Engineer: The starting design is a nanobody against bacterial ribose 5-phosphate isomerase B.

Target sequence: MTPSRIVFATDHAGYPLKETLKQYLQDKGVDIVDTGAFSEDVVDYPEIMRKGAAAVLEYGCLGIFLGGSGNGEAIAANKVSGIRAAVVWSEETAKLARAHNDANVMCLGGRLIDPDMAKKCSDVFLSTAFEGGRHEKRVKDLE

Starting nanobody: EVQLVESGGGVVQPGGSLRLSCVASRILVSKVNMAWYRQTPGNQRDWLATIKDDGRIYYADSVKGRFTVSRDNAKNTVYLQMNSLRPEDTALYYCRDLTNDYWGQGTLVTVSS

How does it sit on the target?

Analyst: The structures here are modeled rather than measured, so every effect on binding is a prediction. Numbering runs sequentially along each chain, not by an antibody scheme.

The binder gathers around a target helix end, Leu57 to Tyr59, and the loop residue Gly60 just beyond. Its framework Trp47 lies against target Leu57 and Glu58, and its Tyr37 hydrogen-bonds to that glutamate. Binder Thr50, Asn33 and Lys52 hydrogen-bond to the backbone of target Glu58, Tyr59 and Gly60, respectively. Around them, binder Tyr58 meets target Leu57, binder Leu98 meets target Tyr59 and Arg5, binder Arg56 pairs with target Asp102, and binder Lys64 hydrogen-bonds to target Ser81.

Engineer: Take binder lysine 52 to glutamine, in CDR2. The lysine rests against target Gly60 as well as bonding to it. Where does this variant land relative to the start?

Analyst: Far above it in the predictions, so it becomes the current lead. Gln52 still lies against target Gly60, though the hydrogen bond is absent in this model, as is the one from binder Lys64 to target Ser81. Those contacts don't explain the gain. Possibly a neutral amide costs less than a charged amine to withdraw from water here.

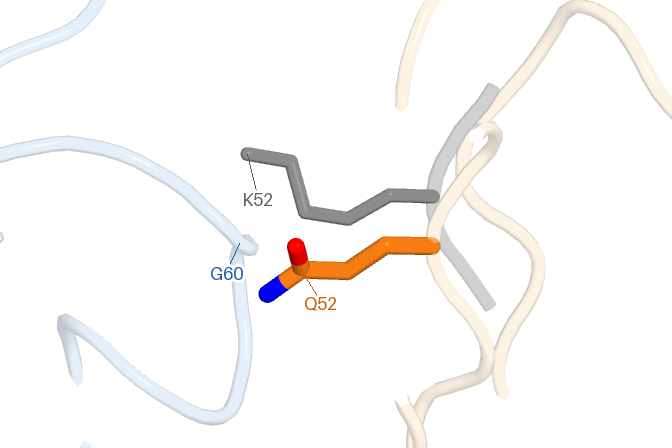
Lysine 52 to glutamine beside target Gly60, with the old side chain gray, the new one orange and target residues blue. In every panel, a dashed line is a polar contact in that particular model; only those that persist from model to model count as bonds in the text.

Engineer: Should binder aspartate 54 to glycine with threonine 99 to glutamine be considered a downgrade? Neither original residue has a steady target contact.

Analyst: No, a predicted upgrade, and both mutations join the current lead. Gly54 stays out of contact, and Gln99, in CDR3, only grazes target Thr2. Elsewhere, hydrogen bonds appear from binder Gln52 to the target's Gly60 backbone and from binder Lys64 to target Ser81. The loops may settle better, but neither mutation can be credited alone.

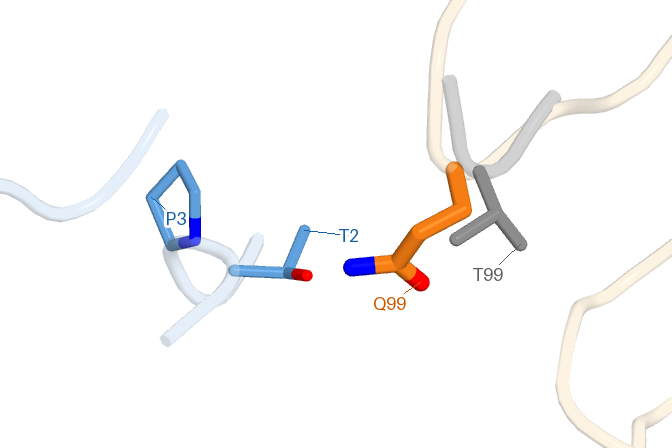
Threonine 99 to glutamine, with target Thr2 and Pro3.

Engineer: Now binder alanine 35 to isoleucine with threonine 50 to serine. Ala35 has no steady target contact, while Thr50 presses against target Glu58 and bonds to its backbone. Suppose I say this impairs recognition. True?

Analyst: True, predicted recognition is severely impaired, and no reliable bound arrangement emerges. Isoleucine may crowd the neighbors that form the binding face, while serine keeps a hydroxyl but gives up threonine's methyl group. Either could be responsible.

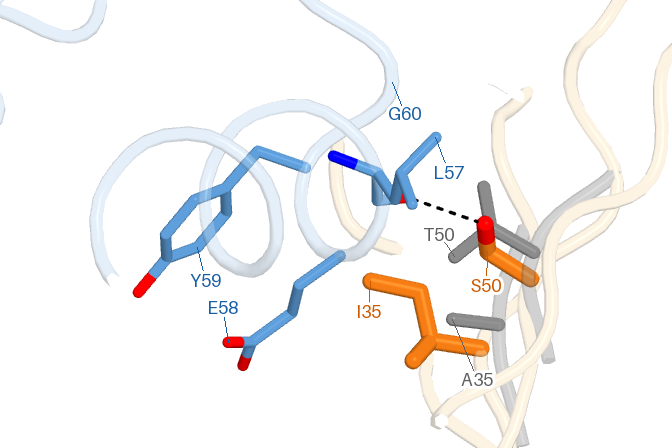
Threonine 50 to serine and alanine 35 to isoleucine, with target Leu57 through Gly60.

Engineer: Binder Asn33 bonds to the backbone of target Tyr59 and Gly60, and binder Gln52 to that of Gly60. Tell me if asparagine 33 to proline with glutamine 52 to arginine compromises binding.

Analyst: Yes, predicted binding is badly compromised, and the nanobody cannot be placed with confidence. Proline cannot donate hydrogen bonds and constrains the backbone. Arginine restores a positive charge where lysine does worse than glutamine. Both are plausible causes, but their effects aren't separated.

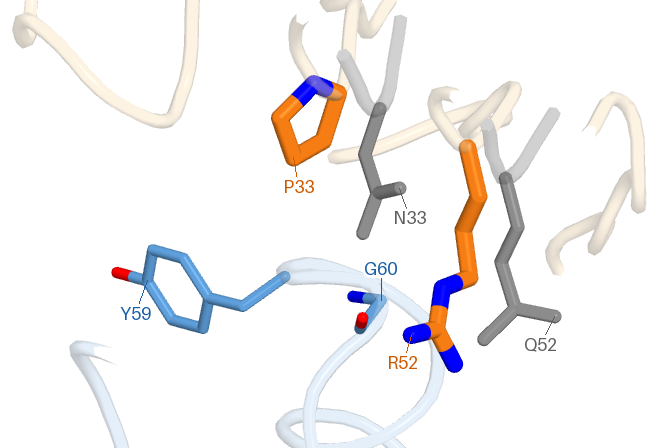
Glutamine 52 to arginine and asparagine 33 to proline, with target Tyr59 and Gly60.

Engineer: Consider binder asparagine 33 to alanine with leucine 98 to valine. Asn33 makes those backbone bonds, and Leu98 leans on target Tyr59 while its own backbone bonds to target Arg5. Does this variant hold on as well as before?

Analyst: Yes, about as well in the predictions, and the current lead stays. Val98 keeps both of leucine's interactions, while Ala33 loses the hydrogen bonds and just brushes target Tyr59. The contacts don't explain why that loss goes unpunished, and a paired change cannot show that Asn33 is dispensable.

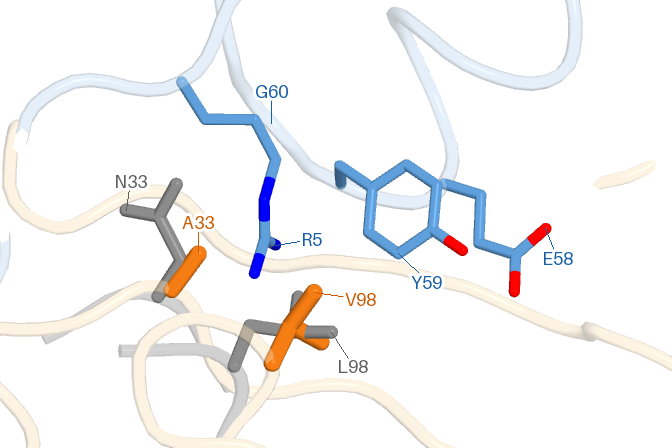
Leucine 98 to valine and asparagine 33 to alanine, with target Arg5 and Glu58 through Gly60.

Engineer: Where does binder leucine 28 to aspartate with asparagine 100 to arginine land relative to the current lead? The originals, in CDR1 and CDR3, make no lasting contact with the target.

Analyst: On par, as computed, so neither is kept. The new residues don't engage the target either. Their charges probably face solvent, where they have little influence on the interface.

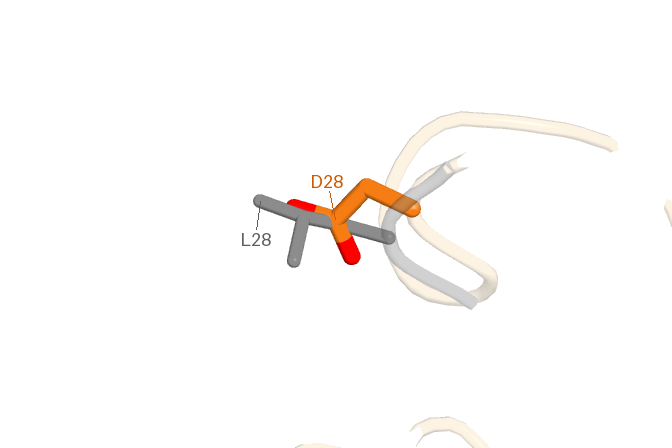
Leucine 28 to aspartate, with no target residue near enough to draw.

Engineer: Is binder alanine 35 to lysine with leucine 98 to methionine a downgrade? Again, Ala35 has no steady partner, and Leu98 meets target Tyr59 and Arg5.

Analyst: Yes, a steep predicted downgrade, with no dependable pose to read contacts from. Both variants that enlarge Ala35 fare very poorly, which suggests that space there is tight, and burying a lysine charge would add to the cost. Each carries a second mutation, though, so methionine may share the blame here.

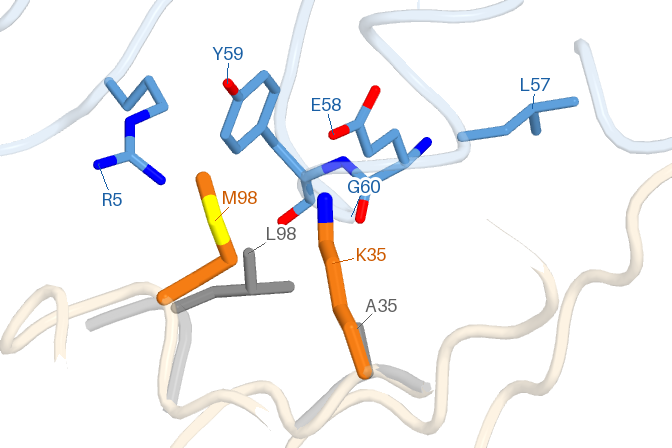
Leucine 98 to methionine and alanine 35 to lysine, laid onto the earlier design's pose, with target Arg5 and Leu57 through Gly60.

Engineer: Take binder asparagine 33 to alanine alone, replacing the amide that bonds to target Tyr59 and Gly60. The claim is that recognition would suffer. True?

Analyst: True, it is predicted to suffer. Ala33 makes only glancing contact with target Tyr59, and the lost backbone bonds are the likely cost, since a methyl group cannot replace them. The same mutation is tolerated alongside binder Val98, so its effect seems to depend on context.

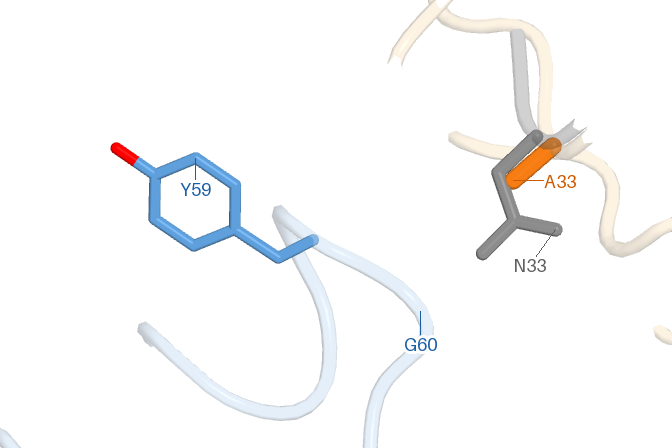
Asparagine 33 to alanine, with target Tyr59 and Gly60.

Engineer: In the current lead, Arg56 forms salt bridges with target Asp102 and Glu136, but sits near the like charge of target Arg84. Binder Gln52 holds target Gly60. Does glutamine 52 to serine with arginine 56 to glutamine compromise binding?

Analyst: Yes, modeled binding is heavily compromised. Ser52 has no stable contact, probably because it is too short. Gln56 hydrogen-bonds to target Asp102, but both salt bridges are gone. Any relief from repulsion by target Arg84 appears too small to cover the combined losses.

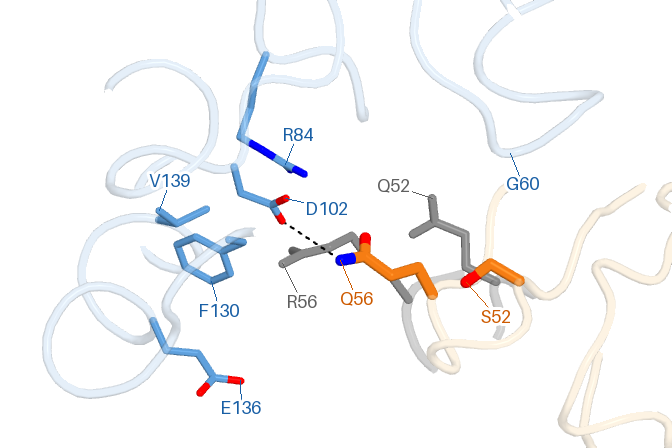
Arginine 56 to glutamine and glutamine 52 to serine, with target residues including Gly60, Arg84, Asp102 and Glu136.

Engineer: At the same binder positions, facing target Gly60 and the acidic pair, try glutamine 52 to threonine with arginine 56 to tyrosine. Does it hold on as well as the current lead?

Analyst: No, it is expected to hold on far less well. Thr52 touches target Gly60 without the hydrogen bond. Tyr56 lies against target Asp102 and hydrogen-bonds to it, but offers no positive charge. Mere contact seems a poor substitute for the backbone bond and salt bridges together.

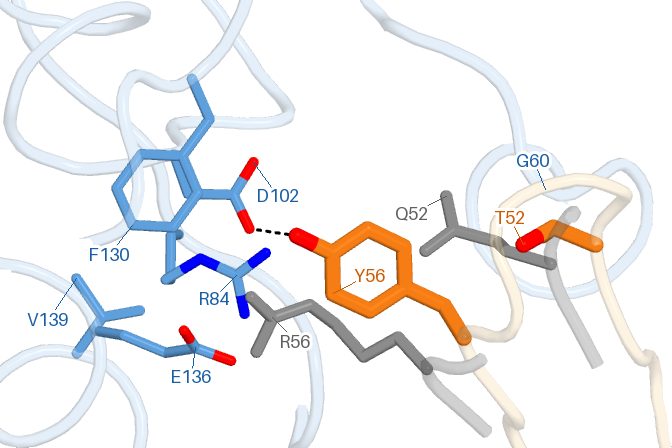
Arginine 56 to tyrosine and glutamine 52 to threonine, with target residues including Gly60, Arg84, Asp102 and Glu136.

Engineer: Binder Gln99 only skims target Thr2. Where does glutamine 99 to histidine land?

Analyst: Level with the current lead in the predictions, so glutamine stays. His99 has no steady target contact, which suggests that the light touch on target Thr2 contributes little.

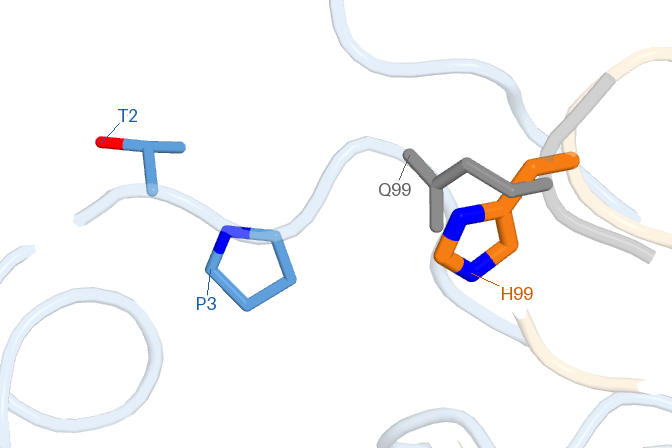
Glutamine 99 to histidine, with target Thr2 and Pro3.

Engineer: Would binder leucine 98 to tryptophan with glutamine 99 to serine count as a downgrade? The leucine contacts target Tyr59 and Arg5, and the glutamine is beside target Thr2.

Analyst: Yes, a large predicted one. Trp98 lies against target Glu58 and Tyr59 and bonds to the Glu58 backbone, but the bond to target Arg5 disappears. Ser99 is out of steady contact. Since position 99 tolerates histidine, tryptophan is the likelier culprit, perhaps because its bulk displaces the CDR3 backbone, though this pair doesn't isolate it.

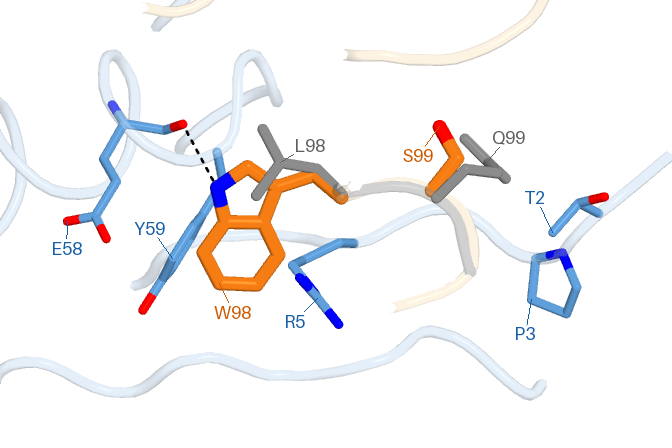
Leucine 98 to tryptophan and glutamine 99 to serine, with target Thr2, Pro3, Arg5, Glu58 and Tyr59.

Engineer: Suppose binder leucine 98 to valine alone, at that same contact with target Tyr59 and Arg5, impairs recognition. True?

Analyst: Not true; predicted recognition stays steady, and the current lead is unchanged. Val98 preserves the backbone bond to target Arg5 and the packing against Tyr59, so a smaller aliphatic side chain seems sufficient. With no clear gain of its own, its apparent offsetting of binder Ala33 remains unexplained.

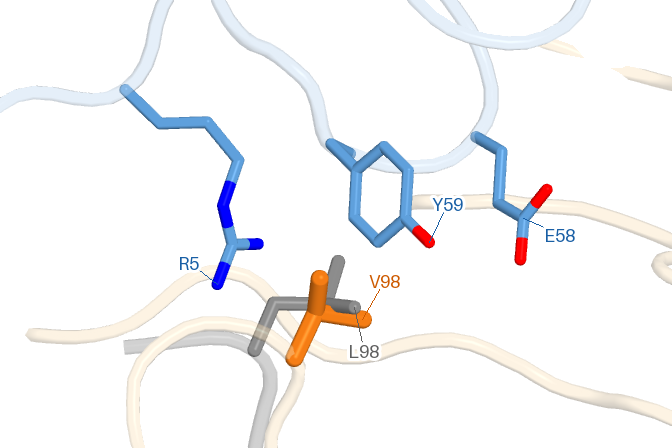
Leucine 98 to valine, with target Arg5, Glu58 and Tyr59.

Engineer: Binder Thr50 bonds to the backbone of target Glu58. Binder Tyr58 rests on target Leu57 and Gly82 and hydrogen-bonds to target Arg84. Tell me if threonine 50 to leucine with tyrosine 58 to aspartate compromises binding.

Analyst: Yes, predicted binding falls sharply, and the binder's placement becomes uncertain. Leucine has no hydroxyl for the backbone bond, and aspartate replaces a broad aromatic surface with a small charged group. Either change could undermine the interface.

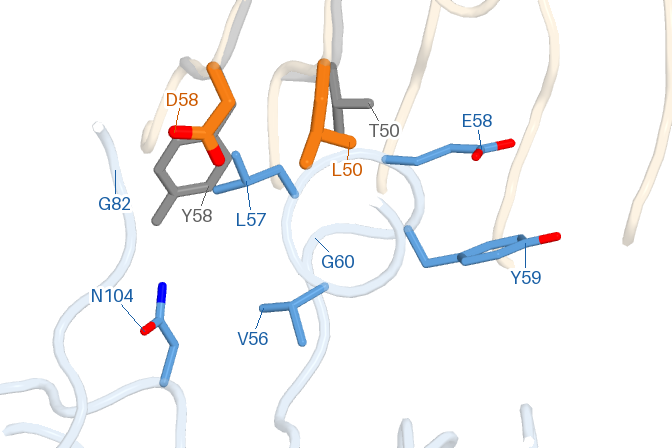
Threonine 50 to leucine and tyrosine 58 to aspartate, laid onto the earlier design's pose, with target residues including Leu57, Glu58 and Gly82.

Engineer: What about binder arginine 56 to tyrosine with leucine 98 to isoleucine? Arg56 bridges target Asp102 and Glu136, and Leu98 engages target Tyr59 and Arg5. Does it hold on as well as before?

Analyst: No, it is predicted to hold on less well. Tyr56 loses the salt bridges and scarcely reaches target Arg84. Ile98 stays against target Tyr59 but lacks the bond to Arg5. Every variant replacing Arg56 does worse, which points to its charge, although it is never changed alone.

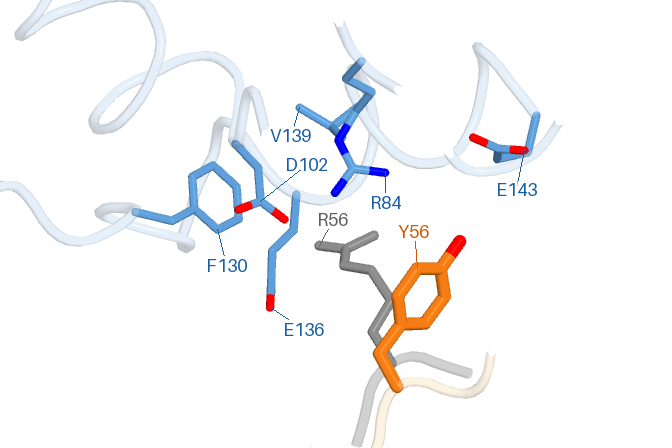
Arginine 56 to tyrosine, with target residues including Arg84, Asp102 and Glu136.

Engineer: Which design comes out best overall?

Analyst: The one carrying lysine 52 to glutamine, aspartate 54 to glycine and threonine 99 to glutamine. It is predicted to be far better than the start, with a confidently modeled interface.

Final nanobody: EVQLVESGGGVVQPGGSLRLSCVASRILVSKVNMAWYRQTPGNQRDWLATIQDGGRIYYADSVKGRFTVSRDNAKNTVYLQMNSLRPEDTALYYCRDLQNDYWGQGTLVTVSS

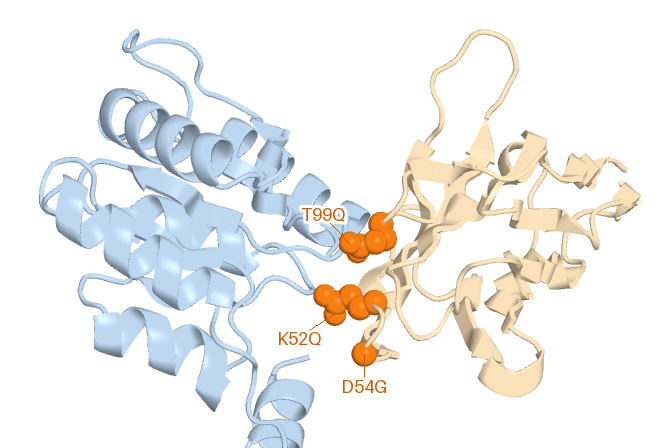
The whole final complex, with the target pale blue, the binder pale orange and side chains that differ from the start as orange spheres.

Engineer: So what does this target want from a binder?

Analyst: The predictions favor neutral hydrogen-bonding side chains along the target backbone from Glu58 to Gly60: binder Asn33, Thr50 and Gln52. Glutamine over lysine at 52 is the clearest single gain. Binder Tyr37, Trp47 and Tyr58 supply aromatic packing around target Leu57 and Glu58, and binder Arg96 forms a salt bridge with that glutamate in the final model, though positions 37, 47 and 96 are untested.

They also favor arginine at binder position 56 for target Asp102 and Glu136, and leucine or valine at 98 to cover target Tyr59 while keeping the backbone bond to Arg5. Binder positions 28, 99 and 100 look tolerant. The changes to avoid are a positive charge or a short side chain at 52, bulk at 35, tryptophan at 98, and loss of Asn33, Thr50, Arg56 or Tyr58, bearing in mind that most of these cautions rest on paired mutations.